# Minibinder replacements against the nickel incorporation protein HypB

The target was the bacterial hydrogenase isoenzymes nickel incorporation protein HypB.

Target sequence: MKVVMAQKILQANEEIAEQNRKLLDRILTVNLISSPGAGKTTLLERTIASLKKDLAIGVIEGDISTTLDAERIAGQGVEVVQINTEGACHLDASLISKALQELDLSSLDLIFIENVGNLVCPAEFDLGEDYKVALLSVTEGSDKPAKYPLVFHEARAMVITKGDLLPYTDFDLKAVEEEIKAANPAAKFFVTSAKTGEGLEAWCLWLKEAMQRKRGLSAIG

Starting binder sequence: GKFTEEEVEKQRQKIKKKLEENGVSYELFRSFLERFFNELLSVFPEDVKNIEYVVKPEKDPETGEPVVYVIIKFRFEGVELTMISRVVV

Structure prediction before any mutation:
Amino acid sequence: MKVVMAQKILQANEEIAEQNRKLLDRILTVNLISSPGAGKTTLLERTIASLKKDLAIGVIEGDISTTLDAERIAGQGVEVVQINTEGACHLDASLISKALQELDLSSLDLIFIENVGNLVCPAEFDLGEDYKVALLSVTEGSDKPAKYPLVFHEARAMVITKGDLLPYTDFDLKAVEEEIKAANPAAKFFVTSAKTGEGLEAWCLWLKEAMQRKRGLSAIG
Amino acid sequence: GKFTEEEVEKQRQKIKKKLEENGVSYELFRSFLERFFNELLSVFPEDVKNIEYVVKPEKDPETGEPVVYVIIKFRFEGVELTMISRVVV
């Protein structure tokens, strides 16, 4: 019974996700998934600061844990919709659909979804986004991708955060990269530090190129 | 500009009344609303302006169940910000 009910919920979600996907035809939409404390908000802040010079950016925030996150994102001068999940460990396509109604989609090039800080639930839900991107901080340990394979092996890109700490830990970066590439050879792999700025240029360039590729296909019309 | 404790309470009564007009208890949205009041409005009282509350009873397109959306729209340091919560009723 529980398995049948879960399948029905995911099927209904997929129908709304497809509706969202049609609305987002010309907008690169990236779903950021991580555990709490992985540096998702900090990466997002640095990414927006770099990209907003060239791209109009919207942000959908899932379950902001403090007003500090709201201030940091609002201070970037981008459109922001915050969703309170009321205790849910994930966003669903209906919540995203509602948030999209509050954004000026005609003006946007790129939307980030900052998902709830959870490595399990968010991986199960299609929101209509182009890519799921998994974040893992050096401080969380090299064992997380094997423990949470749905999110880390299925993500289009993986971003290692707090890369400046690598020399001070036993985090096995090479083993993690080999594991991810073995599971998904097309996955992109980035090592970043918001503290030093290392790796951010490559990450931002990949996003710009992804947006351009999406619009190149849509521009045929 | 500033939101004193009394003025924050007036804001609570505004949304509470709007919820009651739609047959919805404030308690269903307590966590969401108190986060807005205590973690944003009270902390940044000079930075939050033009607060609008929207209450939308609807049917969930996925489940068909009655749901209520509460939407808070406001300006924060020159930027438009929207906060959304959904509860099944």

All structures and outcomes below were computed by structure prediction rather than measured, and real binding may differ.

## The binder loop around position 62

The first mutant carried E62L, and the modelled interaction became stronger. In a binder loop, E62 had rested against the target's A12, N13, I16 and S94, with its negative charge close to target D92. Leucine kept these neighbours and packed against D92, while binder T63 reached target I9. Exchanging a repelled acid for a nonpolar side chain probably suited this partly hydrophobic patch. E62L was retained.

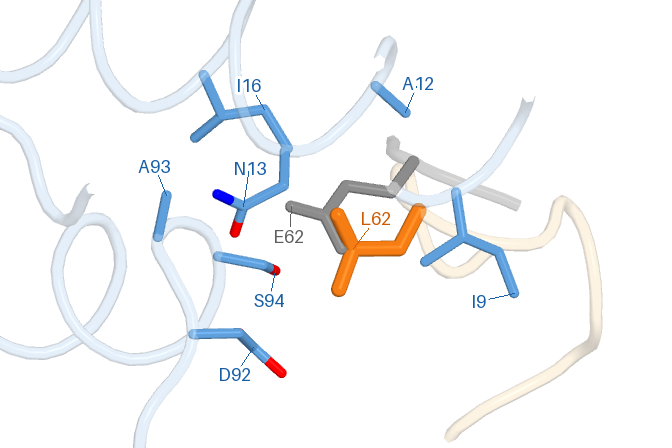
E62L near target I9, A12, N13, I16, D92 and S94, with the old side chain gray, the new one orange and target residues blue. Dashes in these pictures mark polar contacts in a single prediction; only those that persist from model to model count as bonds in the text.

Combining R35S with the reversal L62E gave a mutant that ranked far lower. It could not be placed reliably on the target. Restoring the acid presumably revived the repulsion from target D92, but the starting design had docked with that acid. This pointed to a further cost from R35S in helix 2, although arginine had only grazed target S65 and N84.

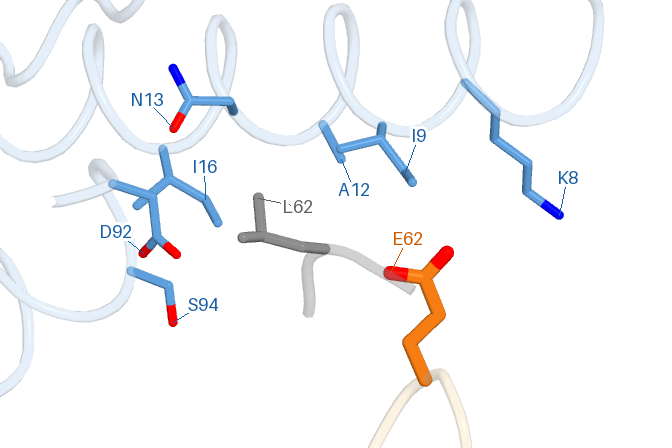
L62E laid onto the earlier pose, beside target A12, N13, I16 and D92.

## Strand 3 and its surroundings

With D60L and L81H, the modelled interaction weakened greatly. Position 60, in strand 1, only brushed target S94 with either side chain. In strand 3, L81 had lain against target A70, whereas histidine met A74 and V80. Binder L40 gained target E71, but L62 lost N13, I16 and D92. That loosening of the loop may have been the cost, though neither replacement was tested alone.

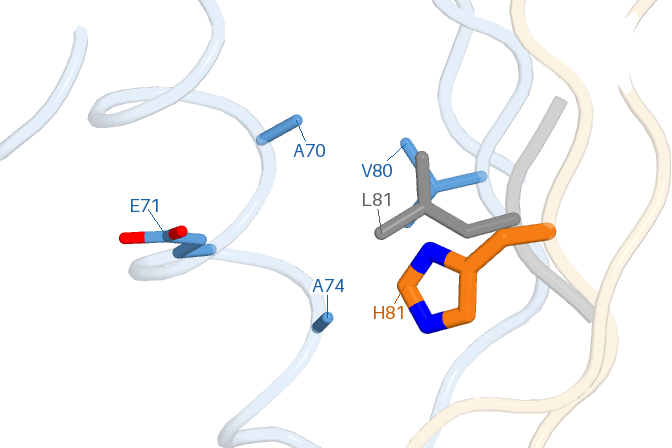
L81H among target A70, E71, A74 and V80.

M83H ranked lower than the best design so far. In strand 3, methionine had made only light contact with target T67 and Q82. Histidine lay against target V81 and hydrogen-bonded to E102, but the binder had docked differently, so the new bond belonged to another, less favored arrangement.

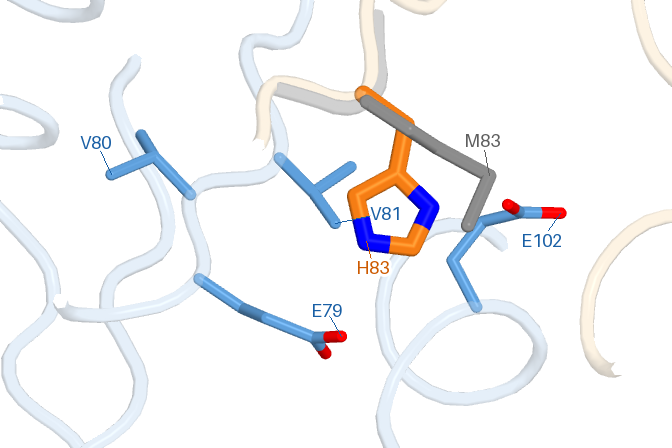
M83H with target V81 and E102, the old binder laid onto the new pose.

The pair T63F and T82F ranked much lower. No dependable pose emerged. Binder T63 had touched target I9, while T82 had formed backbone hydrogen bonds with target V80 and Q82 and packed against V81 and E102. An aromatic ring might have crowded either site, and the two effects could not be separated.

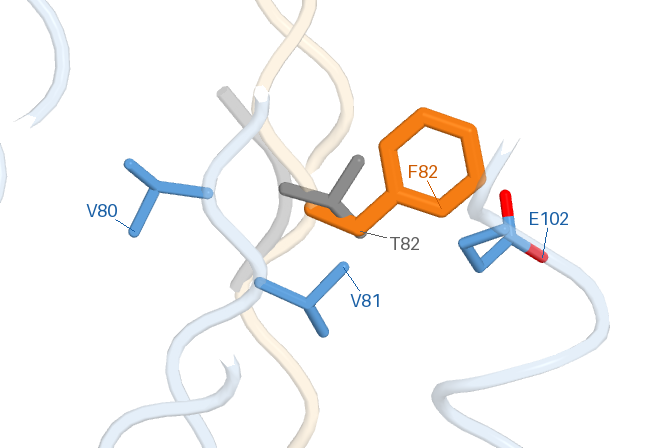
T82F laid onto the earlier pose, near target V80, V81 and E102.

R35N with T82V left the ranking essentially unchanged. Asparagine gave up the faint contacts of binder R35, whereas valine preserved the backbone bonds and packing of T82. Valine shares threonine's small, branched shape, so the hydroxyl appeared dispensable. Neither replacement was kept.

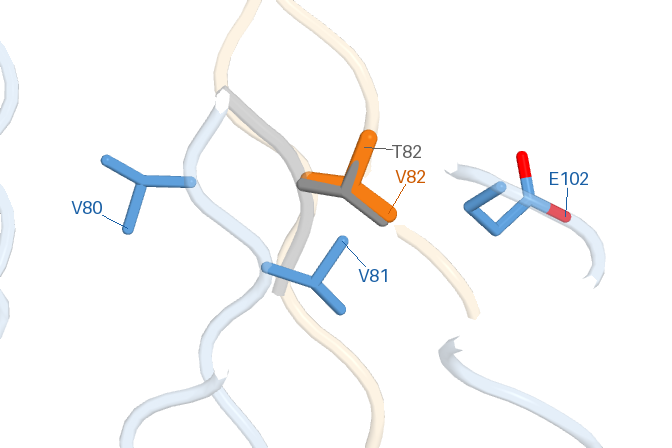
T82V beside target V80, V81 and E102.

For S31N with Y69R, the modelled interaction was far weaker. The prediction settled on no reliable placement. In helix 2, S31 had scarcely reached target E86, while Y69 in strand 2 had hydrogen-bonded to target S94 and leaned on K98. Arginine would bring a positive charge near that lysine, a plausible penalty, although S31N may also have contributed.

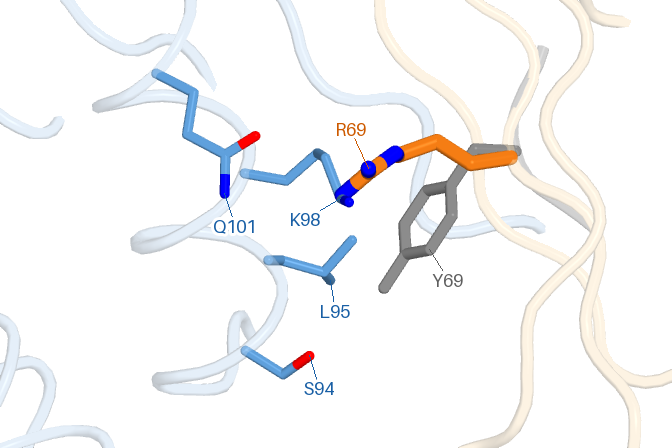
Y69R laid onto the earlier pose, near target S94, L95, K98 and Q101.

## Contacts with the target helix around E71

V43L with V79R ranked about level with the best design so far. Binder V43, in a loop, had no consistent partner, and leucine only skimmed target E71. In strand 3, arginine touched target G77 just as valine had. These positions seemed peripheral, and both replacements were set aside.

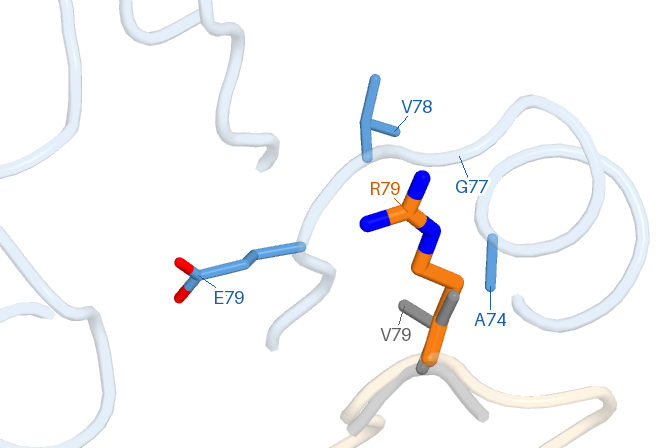
V79R near target A74, G77, V78 and E79.

E39Y and L81R together strengthened the modelled interaction. In helix 2, E39 had packed against target T67, and tyrosine lay against E71 instead. Arginine kept the contact of L81 with target A70, added E71 and hydrogen-bonded to Q82. Binder V79 gained target E79, while binder F76 lost E71. Removing an acid and adding a base near target E71 probably improved the charge balance, though their separate contributions remained unknown. Both were carried forward.

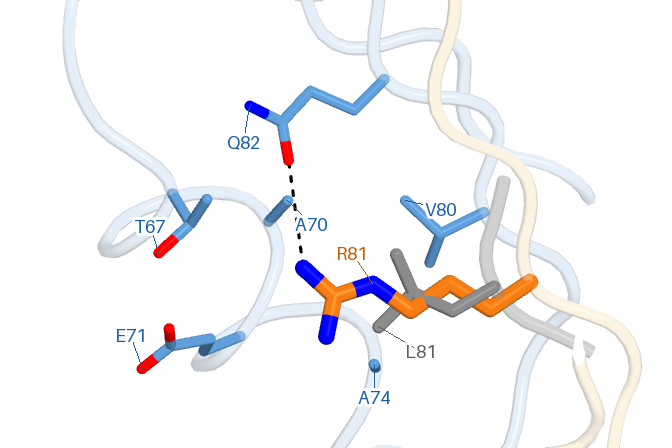
L81R with target T67, A70, E71, A74 and Q82.

## Contacts with the target helix from S94 to E102

D60E made no appreciable difference to the ranking. The longer acid hydrogen-bonded to target S94, which aspartate had hardly reached. However, binder R86 lost its own bond to S94, and binder T63 left target I9. Gains and losses apparently offset each other, and D60 stayed.

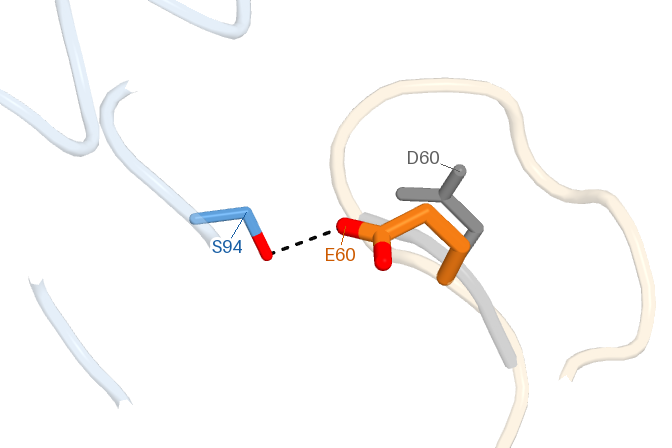
D60E beside target S94.

The mutant bearing L62I and I84Q fell far down the ranking. Its position on the target was left uncertain. Binder L62 had covered target A12, N13, I16 and D92. Binder I84 had packed against target V81, K98 and A99, with backbone bonds to Q82 and N84. A polar amide probably suited that largely nonpolar site poorly, but the altered branching at position 62 could also have mattered.

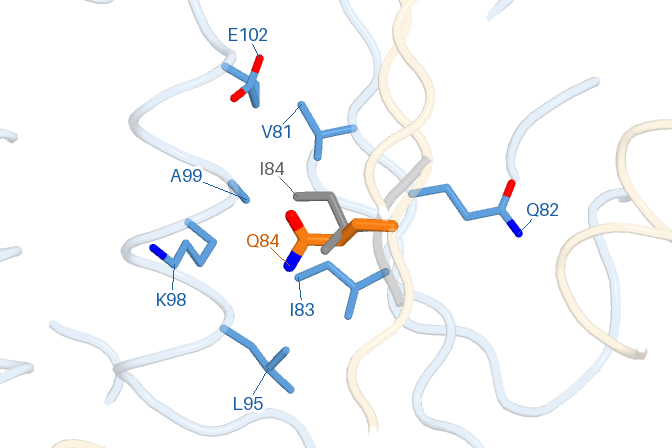
I84Q laid onto the earlier pose, among target V81, I83, L95, K98 and A99.

Y39N with K73I produced a much weaker modelled interaction. Isoleucine in strand 2 could not form the salt bridge from binder K73 to target E102 and found no lasting contact. The binder also changed pose, so that N39 bonded to the backbone of target Q101, far from the E71 that tyrosine had covered. Losing either contact might have prompted the move.

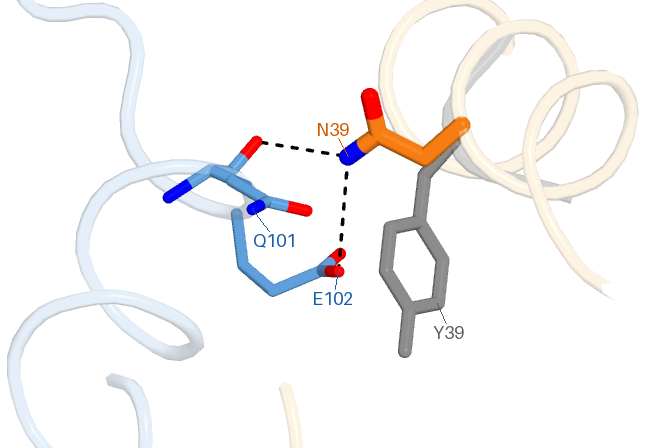
Y39N with target Q101 and E102, the old binder laid onto the new pose.

K73R combined with E80R ranked higher. Arginine at position 73 preserved the packing and salt bridge with target E102. In strand 3, E80 had been in marginal contact with target E79 and V80, whereas arginine packed against E79. A positive charge plausibly suited this acidic neighbour better, although neither replacement was isolated. Both entered the best design so far.

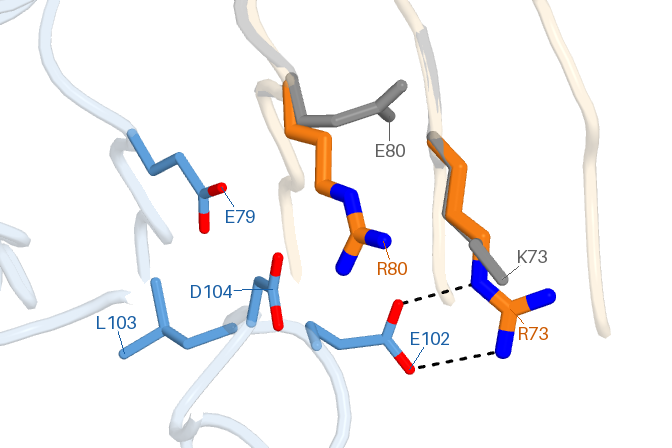
E80R and K73R near target E79, E102, L103 and D104.

## The paired strands and their flanks

V79I with T82L weakened the modelled interaction. Isoleucine still met target G77, V78 and E79, leucine kept the backbone bonds and packing of T82, and binder P61 gained target S94. The contacts did not explain the decline, though leucine is larger than threonine and lacks the branching next to the backbone that favors a strand.

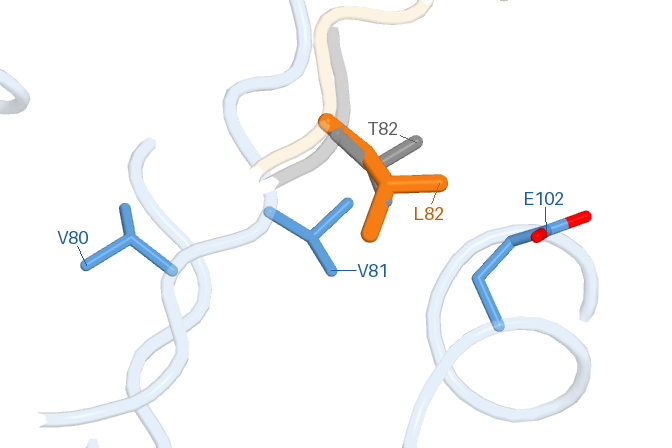
T82L beside target V80, V81 and E102.

The ranking held roughly steady with D60H. Like aspartate, histidine only grazed target S94. The binder loop rearranged its contacts, with P61 trading target I16 for S94 and L62 reaching I9, while binder I84 lost target A99. These shifts brought no evident net benefit, and the replacement was dropped.

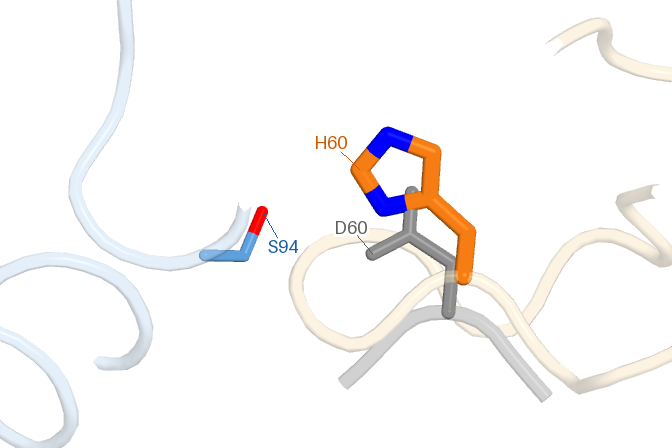
D60H beside target S94.

T82Y ranked below the best design so far. Tyrosine retained the backbone pairing and packing and added a hydrogen bond to the backbone of target E102. Binder R35 also formed a salt bridge with target E86, and binder P61 and L62 reached S94. These gains did not account for the result. Read alongside the valine, leucine and phenylalanine mutants, it suggested a preference for a small, branched side chain at position 82.

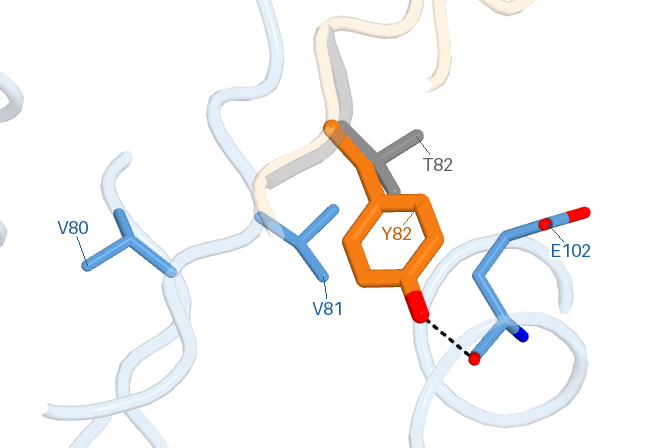
T82Y beside target V80, V81 and E102.

After F32G, the modelled interaction was about as strong as before. The ring in helix 2 had packed against target N84, whereas glycine only skirted N84 and E86. Binder S85 gained a hydrogen bond to N84, which may have compensated. The replacement was not adopted.

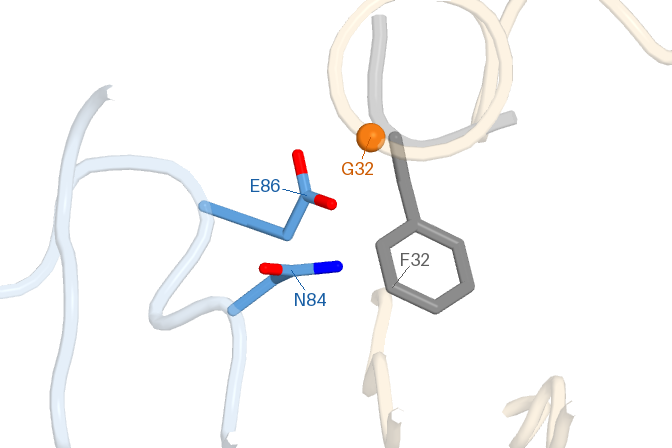
F32G near target N84 and E86.

## The interface as a whole

The best design overall carried E39Y, E62L, K73R, E80R and L81R. It ranked far higher than the starting design, and its interface was predicted with confidence.

Final binder sequence: GKFTEEEVEKQRQKIKKKLEENGVSYELFRSFLERFFNYLLSVFPEDVKNIEYVVKPEKDPLTGEPVVYVIIRFRFEGVRRTMISRVVV

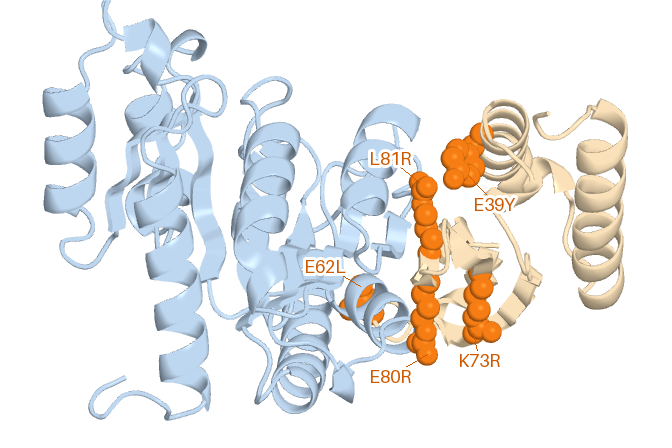
The final complex, with the target pale blue, the binder pale orange and the side chains that differ from the start as orange spheres.

The predictions favored an interface built on backbone pairing between binder positions 82 and 84 and target V80, Q82 and N84. Position 82 appeared to need a small, branched side chain such as threonine or valine, with methionine preferred to histidine at 83 and nonpolar isoleucine retained at 84. In the loop, leucine at 62 suited target A12, I16 and D92 better than an acid did.

Around this core, the favored designs set positive side chains against target acids: R73 at E102, R80 at E79 and R86 at D92. Binder Y39 and R81 covered the target helix around E71, R81 also bonded to target Q82, and binder Y69 lay against target K98. Several of these preferences rested on paired replacements and were therefore less certain.

The predictions argued against acids facing the target's acidic residues and against bulk at position 82. More tentatively, they disfavored a polar residue at 84, a positive charge at 69 and loss of the charge at 73. Additional hydrogen bonds were no guarantee of a higher rank, particularly when the pose changed.